Researcher: What is the target?

Modeller: A DUF5753 domain-containing protein from Actinomycetes, possibly just one domain of it. The binder, a nanobody, addresses a site of strands, helices and loops, mainly through CDR3.

Researcher: The target sequence is: MEWARAARAGMRRLGDLHSITTYQRTTTFRIHEPAVLPGIVQTEAYQRRMLAWWYGFLNAPDDTEAVLAMRAQRTAVALHPSKRIAIVLGEQAVRTRRGTPEEHADQLSHLMSVARSPYVSVGIIPADAQRRAIASIGFWIFDEAAVALETPTAAIKVTRPNEIELYVELFNQLQAEAIYGHDARRLIAEVIARL

The starting nanobody is: QVQLQESGGGLVQAGDSLRLSCAASGRTSSLVAYGWFRQAPGKEREFVAASGANTYYADSVKGRFTISRNNAKNTVYLQMNSLKPEDTAVYYCVASPFQFSESTGYPNEKDYWGQGTQVTVSS

Here is the predicted structure of the unmutated complex.
């Protein structure tokens, strides 16, 4: 029971690196998400579905409106021409439906809109790609200052320079395995067509 | 730190060819995309070509220009054939640790830029 309570408290702290202050001082974001869309590209509907599951799963007080307001502020800070944002998704992150077919189509249309920004790159690693890099969980690299990873029960913060360099190298290899541009849009369009 | 040095510019006649080179030095192992931009006098800087996960060309240069890379030398090239007076510009090399976007990378202050090489095409 104490482990579960500590884990719930840790899960509520998942946004410690994911704060307005961190996003304000960060100029370069490297984001890998194999199975879920990054928060800065999520629609409100997508976020509500994710939060509803987490609050229920953790048996935690519903703080949805405060969290949505905070996420909207962080997104406005991150999706700005002064930033550079590199996102590498697993194909599963695009395919997994969190809401209704209409909600997911809206989510994917929004992702494509963000990907048109010149300061944003969005790559997708196809399910059938020949893979060399091994990355089983998602991570965010903030400049060369910190790496954030999350498990269901813990937030992990990496600040040692030698470890950060390994995550940067891992991200570089993931980028090399991804498709971009027209090929990425075609994959997304195919997902939308099946909804 | 990454530093880029362009070379190969000059004065040529319409119809001629030129090959621009851009040598990267420093922490080059993180670079995944290279590009060429140009700026004519009195005009805004414009995209020419990019090489990364995909290869892209501006419509005005398709079929005439070819971007290529020698990764062992950390060098990117722009082969420019059938040059026209409107190709006259300062040509800038850019390199990035990130893939350029679908339409072309918008240069960010964190991307690395060369100082430029002049190409002048006389009629």
């Amino acid at each position: 029971m104490e482990w579960a309570r500590a884990a719930r408290a840790g899960m509520r702290r998942l946004g410690d690196l994911h704060s307005i202050t961190t996003y304000q001082r960060t100029t370069t974001f490297r984001i890998h998400e194999p199975a879920v869309l990054p928060g800065i590209v999520q629609t409100e509907a997508y976020q509500r579905r994710m939060l509803a599951w987490w609050y229920g799963f953790l048996n935690a007080p519903d703080d949805t409106e405060a969290v949505l307001a905070m996420r909207a502020q962080r997104t406005a800070v991150a999706l700005h021409p002064s930033k550079r944002i590199a996102i590498v998704l697993g194909e599963q992150a695009v395919r997994t439906r969190r809401g209704t077919p209409e909600e997911h189509a809206d989510q994917l249309s929004h992702l494509m809109s963000v990907a048109r920004s010149p300061y944003v790159s969005v790559g997708i690693i196809p399910a059938d790609a020949q893979r060399r890099a091994i990355a089983s969980i998602g991570f965010w690299i903030f400049d060369e200052a910190a790496v954030a990873l999350e498990t269901p029960t813990a937030a992990i913060k990496v600040t040692r320079p030698n470890e950060i360099e390994l995550y940067v190298e891992l991200f570089n290899q993931l980028q090399a395995e991804a498709i971009y541009g027209h090929d990425a849009r075609r994959l997304i369009a195919e997902v939308i067509a099946r909804l | 730190q990454v530093q880029l040095q362009e070379s190969g510019g000059g004065l040529v006649q319409a119809g001629d060819s030129l090959r621009l080179s851009c040598a990267a030095s420093g922490r080059t192992s993180s670079l995944v995309a290279y590009g060429w931009f140009r700026q004519a006098p009195g005009k805004e800087r414009e995209f020419v070509a990019a090489s990364g996960a995909n290869t892209y060309y501006a419509d005005s240069v398709k079929g005439r220009f070819t971007i290529s890379r020698n990764n062992a030398k950390n060098t990117v090239y722009l082969q420019m054939n059938s040059l026209k007076p409107e190709d006259t510009a300062v040509y800038y090399c850019v390199a990035s640790p990130f893939q350029f976007s679908e339409s072309t990378g918008y240069p960010n202050e964190k991307d690395y830029w060369g100082q430029g090489t002049q190409v002048t095409v006389s009629s």

Modeller: Numbering runs sequentially along each chain, without an antibody scheme. All structures and binding changes here are computed, not measured.

Researcher: Binder Ser29 in CDR1 grazes target Asn172, and Tyr106 in CDR3 rests on target Pro118. Assess whether Ser29→Tyr + Tyr106→Phe damages binding.

Modeller: It does; predicted binding suffers badly, and no reliable pose emerges. Either the added ring or the lost hydroxyl could be responsible.

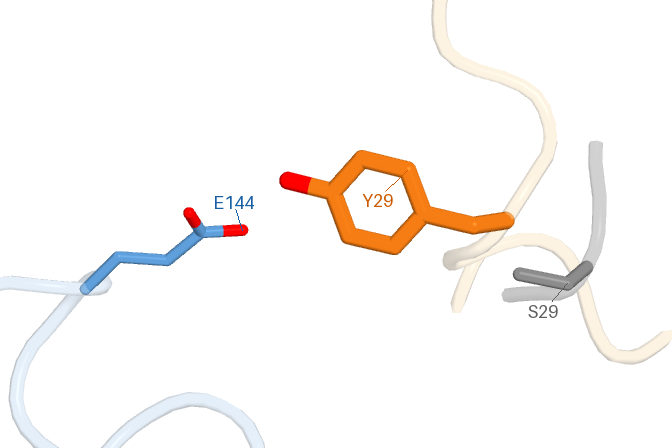
Ser29→Tyr near target Glu144, with the old side chain gray, the new one orange and target residues blue. These views use one predicted model apiece and draw its polar contacts as dashes; a bond that most other predictions lack is treated as absent in the text.

Researcher: Binder Arg27 in CDR1 forms a salt bridge with target Glu165, and Gln99 in CDR3 lies against target Tyr180. Quick sanity check on Arg27→Pro + Gln99→Pro: gain, loss, or wash?

Modeller: A large predicted loss, with no dependable placement. Proline restricts the backbone and lacks an amide hydrogen, which might disturb either loop.

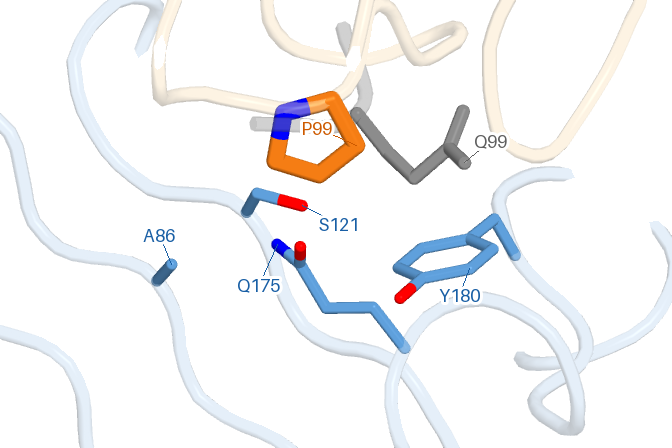
Gln99→Pro with target Ala86, Ser121, Gln175 and Tyr180.

Researcher: Binder Ser30 in CDR1 brushes target Asn172, while Phe98 in CDR3 nestles among target Thr28, Arg30, Arg84 and Ala86. Would Ser30→Leu + Phe98→Tyr make the binder better?

Modeller: Probably not; it looks far worse, and its pose is uncertain. The ring's niche may have no room for a hydroxyl, though the leucine could also be at fault.

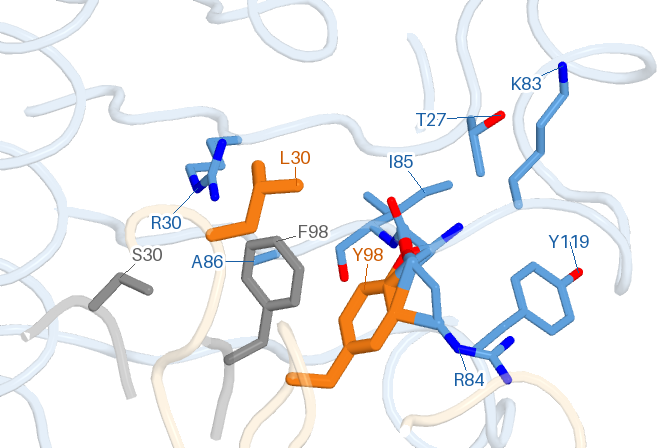
Phe98→Tyr + Ser30→Leu with target residues including Arg30, Arg84 and Ala86.

Researcher: Binder Glu109 in CDR3 has no lasting target contact. Would Glu109→Ala be a stronger or a weaker candidate?

Modeller: Stronger, the prediction suggests, and it becomes the running best. Alanine makes no steady contact either, but binder Ser101 and Ser103 gain hydrogen bonds to the backbone of target Ser117 and Arg116, respectively, while Arg27 loses its salt bridge. Removing the charge may let CDR3 settle differently.

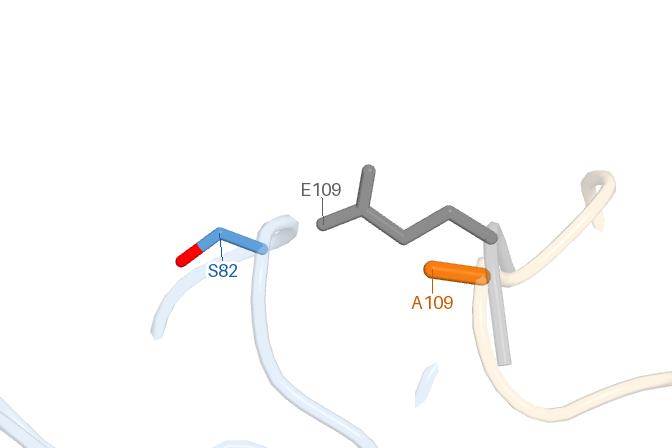
Glu109→Ala near target Ser82.

Researcher: The backbone of binder Pro97 in CDR3 hydrogen-bonds to target Gln175. What is your best estimate of whether Pro97→Glu strengthens, weakens or preserves binding?

Modeller: Strengthens, by this estimate, so it is carried forward. Glutamate keeps that bond and adds a salt bridge to target Arg30, while binder Phe98 gains contact with target Phe171. Pairing with the arginine is the likely benefit.

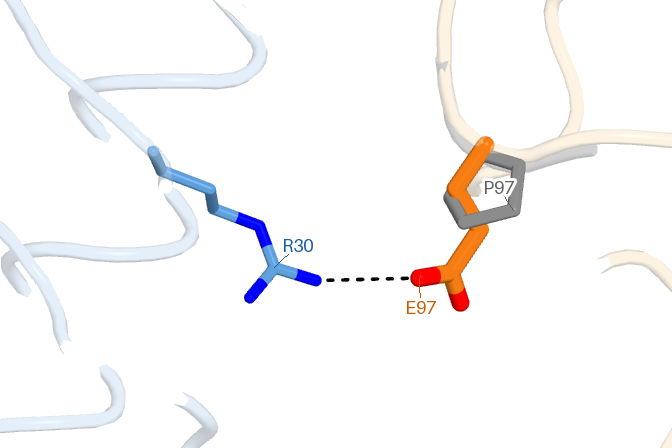
Pro97→Glu with target Arg30.

Researcher: Binder Ser30 still skims target Asn172, and Phe98 occupies its niche, now including Phe171. Is Ser30→Lys + Phe98→Tyr worth synthesizing for tighter binding?

Modeller: No, it probably binds far worse, and no convincing pose appears. Tyr98 is common to both poor variants involving position 30, making it the suspect, although neither isolates it.

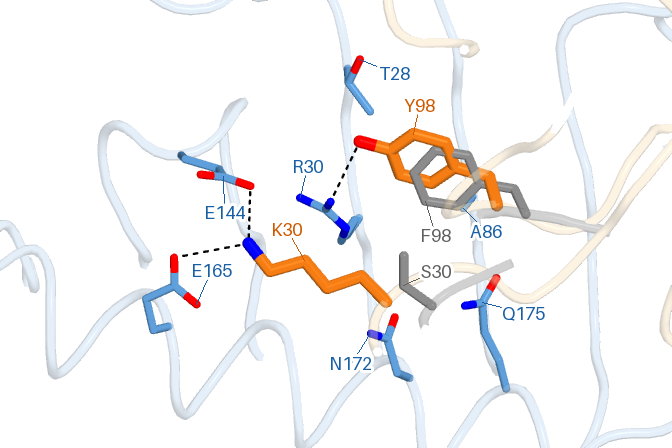
Phe98→Tyr + Ser30→Lys with target residues including Thr28, Arg30, Ala86 and Asn172.

Researcher: Binder Glu97 pairs with target Arg30 and bonds through its backbone to Gln175. Assess whether Glu97→Asp damages binding.

Modeller: It does; predicted binding suffers, and glutamate stays. The backbone bond survives, but the salt bridge goes, as do binder Phe98's contact with target Phe171 and Ser101's bond to the backbone of target Ala115. Aspartate has the same charge but, one carbon shorter, apparently cannot reach.

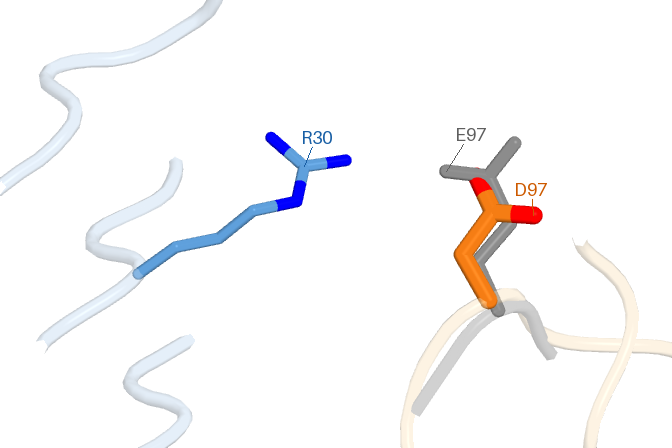
Glu97→Asp with target Arg30.

Researcher: Binder Ser30 has only its faint contact with target Asn172. Asn108 in CDR3 leans on target Arg84 and hydrogen-bonds to the backbone of Lys83. Is Ser30→Tyr + Asn108→Pro a gain, loss, or wash?

Modeller: A predicted gain, and both join the running best. Tyr30 lies against target Val168 and Glu169, hydrogen-bonding to the latter. Pro108 keeps the Arg84 contact but gives up the Lys83 bond. Binder Gln99 adds a backbone bond to target Ser121, and Arg27 pairs with target Glu144, though binder Glu97 also nears that like charge. The ring may cover more helix surface and the proline may stiffen CDR3, but their contributions cannot be separated.

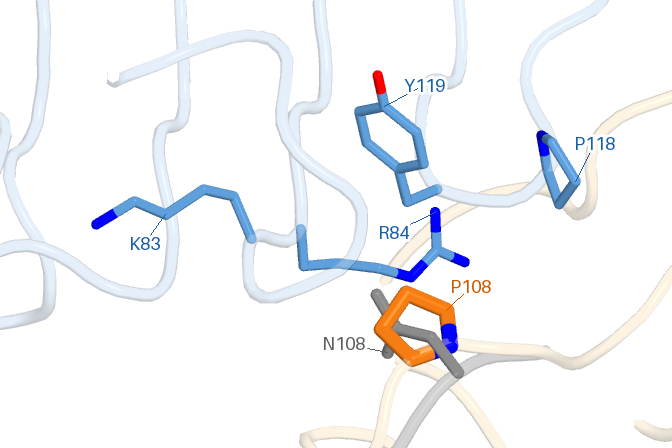
Asn108→Pro with target Lys83, Arg84, Pro118 and Tyr119.

Researcher: Binder Leu31 in CDR1 makes no consistent target contact. Would Leu31→Ile make the binder better?

Modeller: Probably not; it looks worse, so leucine stays. Isoleucine also lacks a steady contact. Binder Gln99 loses its bond to target Ser121, while Glu102 and Ser103 gain contacts with target Arg185 and Arg116, respectively. These shifts do not clearly explain the drop.

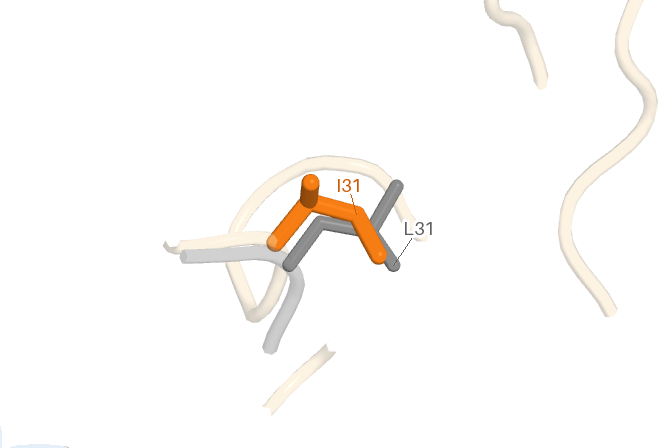
Leu31→Ile, with no target residue close enough to draw.

Researcher: Binder Pro108 sits against target Arg84. Would Pro108→Asp be a stronger or a weaker candidate?

Modeller: Much weaker in the prediction. Aspartate keeps the contact and even adds a salt bridge to Arg84. Binder Ser103 takes over Ser101's bond to the backbone of target Arg116, and Gln99 loses its bond to target Ser121. Loop shape may matter more here than charge pairing.

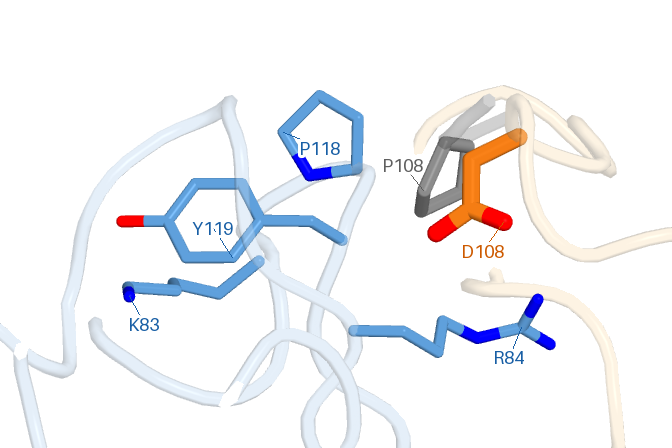
Pro108→Asp with target Lys83, Arg84, Pro118 and Tyr119.

Researcher: In CDR3, binder Ser96 hydrogen-bonds to target Arg84. Gln99 touches target Tyr180 and makes backbone bonds to Arg84 and Ser121. Does Ser96→Asn + Gln99→Glu strengthen, weaken or preserve binding?

Modeller: Weakens it greatly, by this estimate. Asn96 only grazes Arg84, whereas Glu99 keeps the old contacts and adds target Gln175. Binder Phe98 and Lys110 gain contacts too, while Ser101 loses its bond to target Arg116. Losing the Ser96 bond or partly burying a charge at 99 might outweigh the additions.

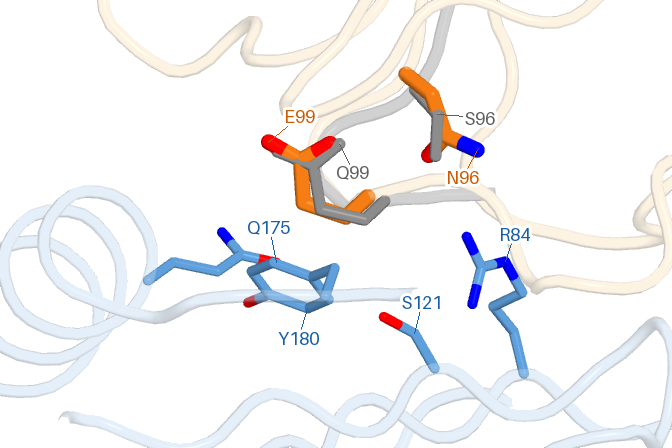
Gln99→Glu + Ser96→Asn with target Arg84, Ser121, Gln175 and Tyr180.

Researcher: Binder Tyr56 by CDR2 just reaches target Gly181, and Phe100 in CDR3 just reaches target Arg84. Is Tyr56→Trp + Phe100→Tyr worth synthesizing for tighter binding?

Modeller: No, it probably binds far worse, and cannot be placed reliably. Such faint original contacts do not explain that.

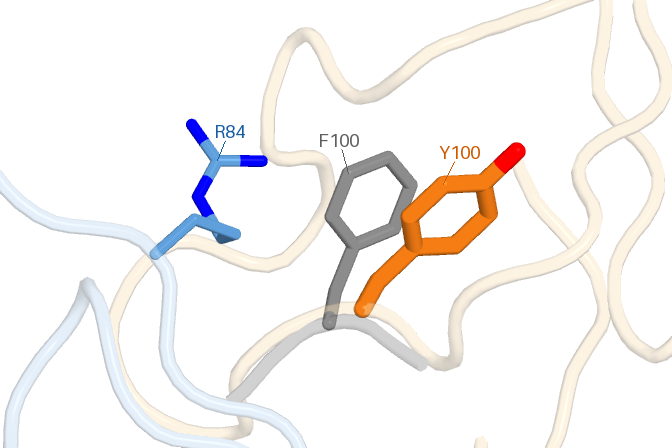
Phe100→Tyr with target Arg84.

Researcher: Binder Ala53 in CDR2 rests on target Tyr180, and Ser96 bonds to target Arg84. Assess whether Ala53→Leu + Ser96→Tyr damages binding.

Modeller: It does; predicted binding falls steeply, without a trustworthy pose. Both replacements add bulk where a small residue meets the target, so either could crowd the interface.

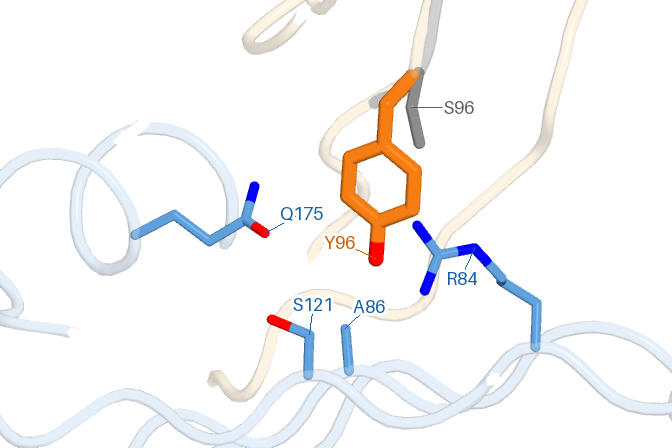
Ser96→Tyr, with the variant laid onto the earlier design's pose, beside target Arg84, Ala86, Ser121 and Gln175.

Researcher: Take Ser96→Tyr alone, replacing that same binder partner of target Arg84. Gain, loss, or wash?

Modeller: A large predicted loss, again with no settled pose. Tyrosine is sufficient to do the damage, leaving Leu53's effect unknown. Together with the asparagine variant, this suggests that position 96 needs a small side chain.

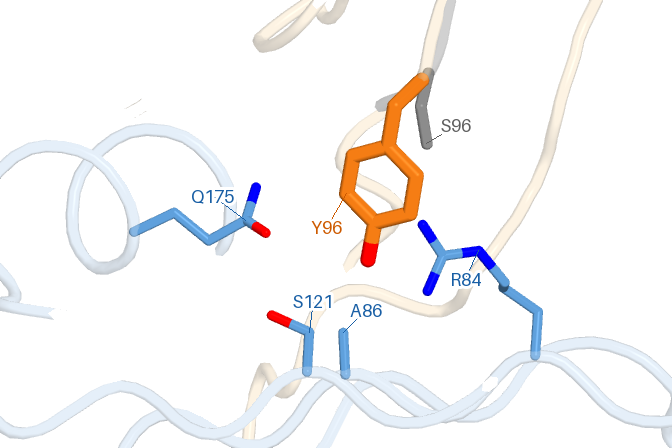
Ser96→Tyr alone, laid onto the earlier design's pose, with target Arg84, Ala86, Ser121 and Gln175.

Researcher: Binder Asn54 in CDR2 hydrogen-bonds to the backbone of target Tyr180. Would Asn54→Pro make the binder better?

Modeller: Probably not; it looks far worse. Proline touches Tyr180 but cannot donate a hydrogen bond. That loss, or a distorted CDR2 turn, likely outweighs binder Ser103's added bond to the backbone of target Arg116.

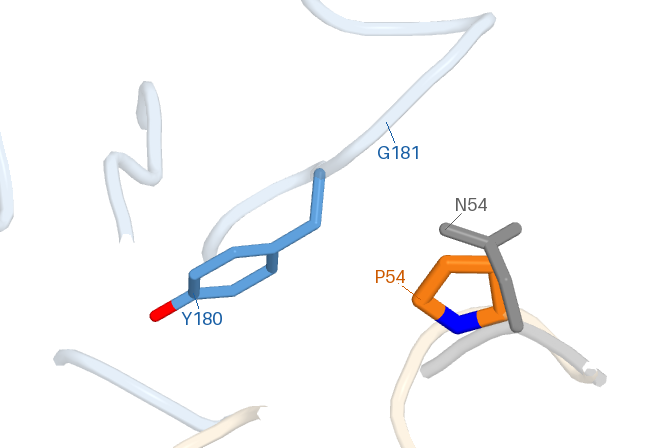
Asn54→Pro with target Tyr180 and Gly181.

Researcher: In CDR3, binder Gly105 brushes target Pro118, and Lys110 lies against target Thr27. Would Gly105→Asn + Lys110→Tyr be a stronger or a weaker candidate?

Modeller: Stronger, as modelled, and both are kept, although neither new residue steadily touches the target. Backbone-mediated bonds form from binder Ser29, Gln99 and Ser101 to target Asn172, Gln175 and Val122, respectively. The Gln99 bond to Arg84 and the Ser101 bond to Ala115 go, and binder Glu97 is no longer close to target Glu144. The benefit seems indirect and cannot be assigned to either replacement.

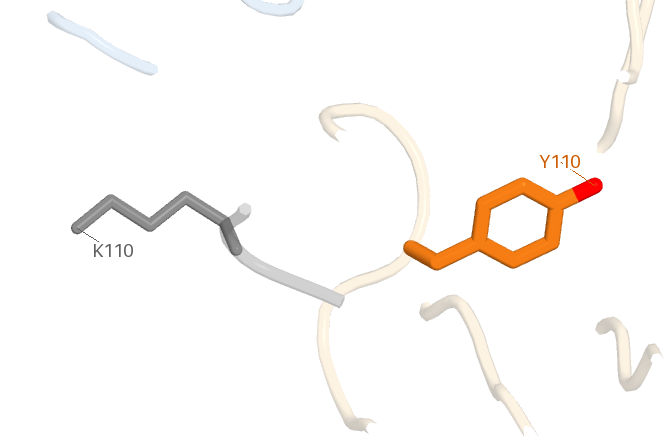
Lys110→Tyr, with the old binder laid onto the new pose and no target residue close enough to draw.

Researcher: Which design is best overall?

Modeller: That last one, which is predicted to bind far better than the start, with a confidently modelled interface. It carries Ser30→Tyr + Pro97→Glu + Gly105→Asn + Asn108→Pro + Glu109→Ala + Lys110→Tyr.

Its sequence is: QVQLQESGGGLVQAGDSLRLSCAASGRTSYLVAYGWFRQAPGKEREFVAASGANTYYADSVKGRFTISRNNAKNTVYLQMNSLKPEDTAVYYCVASEFQFSESTNYPPAYDYWGQGTQVTVSS

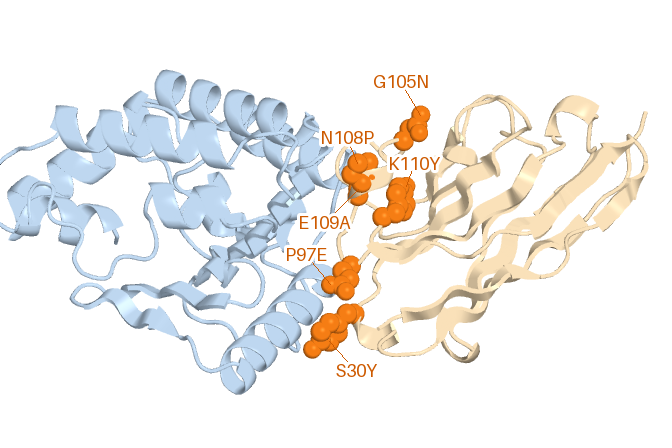
The whole final complex, with the target pale blue, the binder pale orange and side chains that differ from the start as orange spheres.

Researcher: What does this target want from a binder?

Modeller: The predictions favor a CDR3 built around small, polar Ser96 at target Arg84, long, acidic Glu97 at target Arg30, and Phe98 between those arginines, with Gln99 against target Gln175 and Tyr180. Binder Glu102 and Asp111 pair with target Arg185 and Arg84, and Tyr106 covers target Pro118 and Tyr119. On the flanks, the best design places Tyr30 on target Val168 and Glu169, and Ala53 and hydrogen-bonding Asn54 at target Tyr180. Uncharged residues at binder positions 108 to 110 also fare well, perhaps by shaping the loop.

The predictions disfavor tyrosine at binder position 96, aspartate at 97 or 108, proline at 54 and isoleucine at 31. Tyrosine at 98 is suspect, though seen only in combinations. An extra salt bridge seems to help only when the surrounding loop keeps its fit.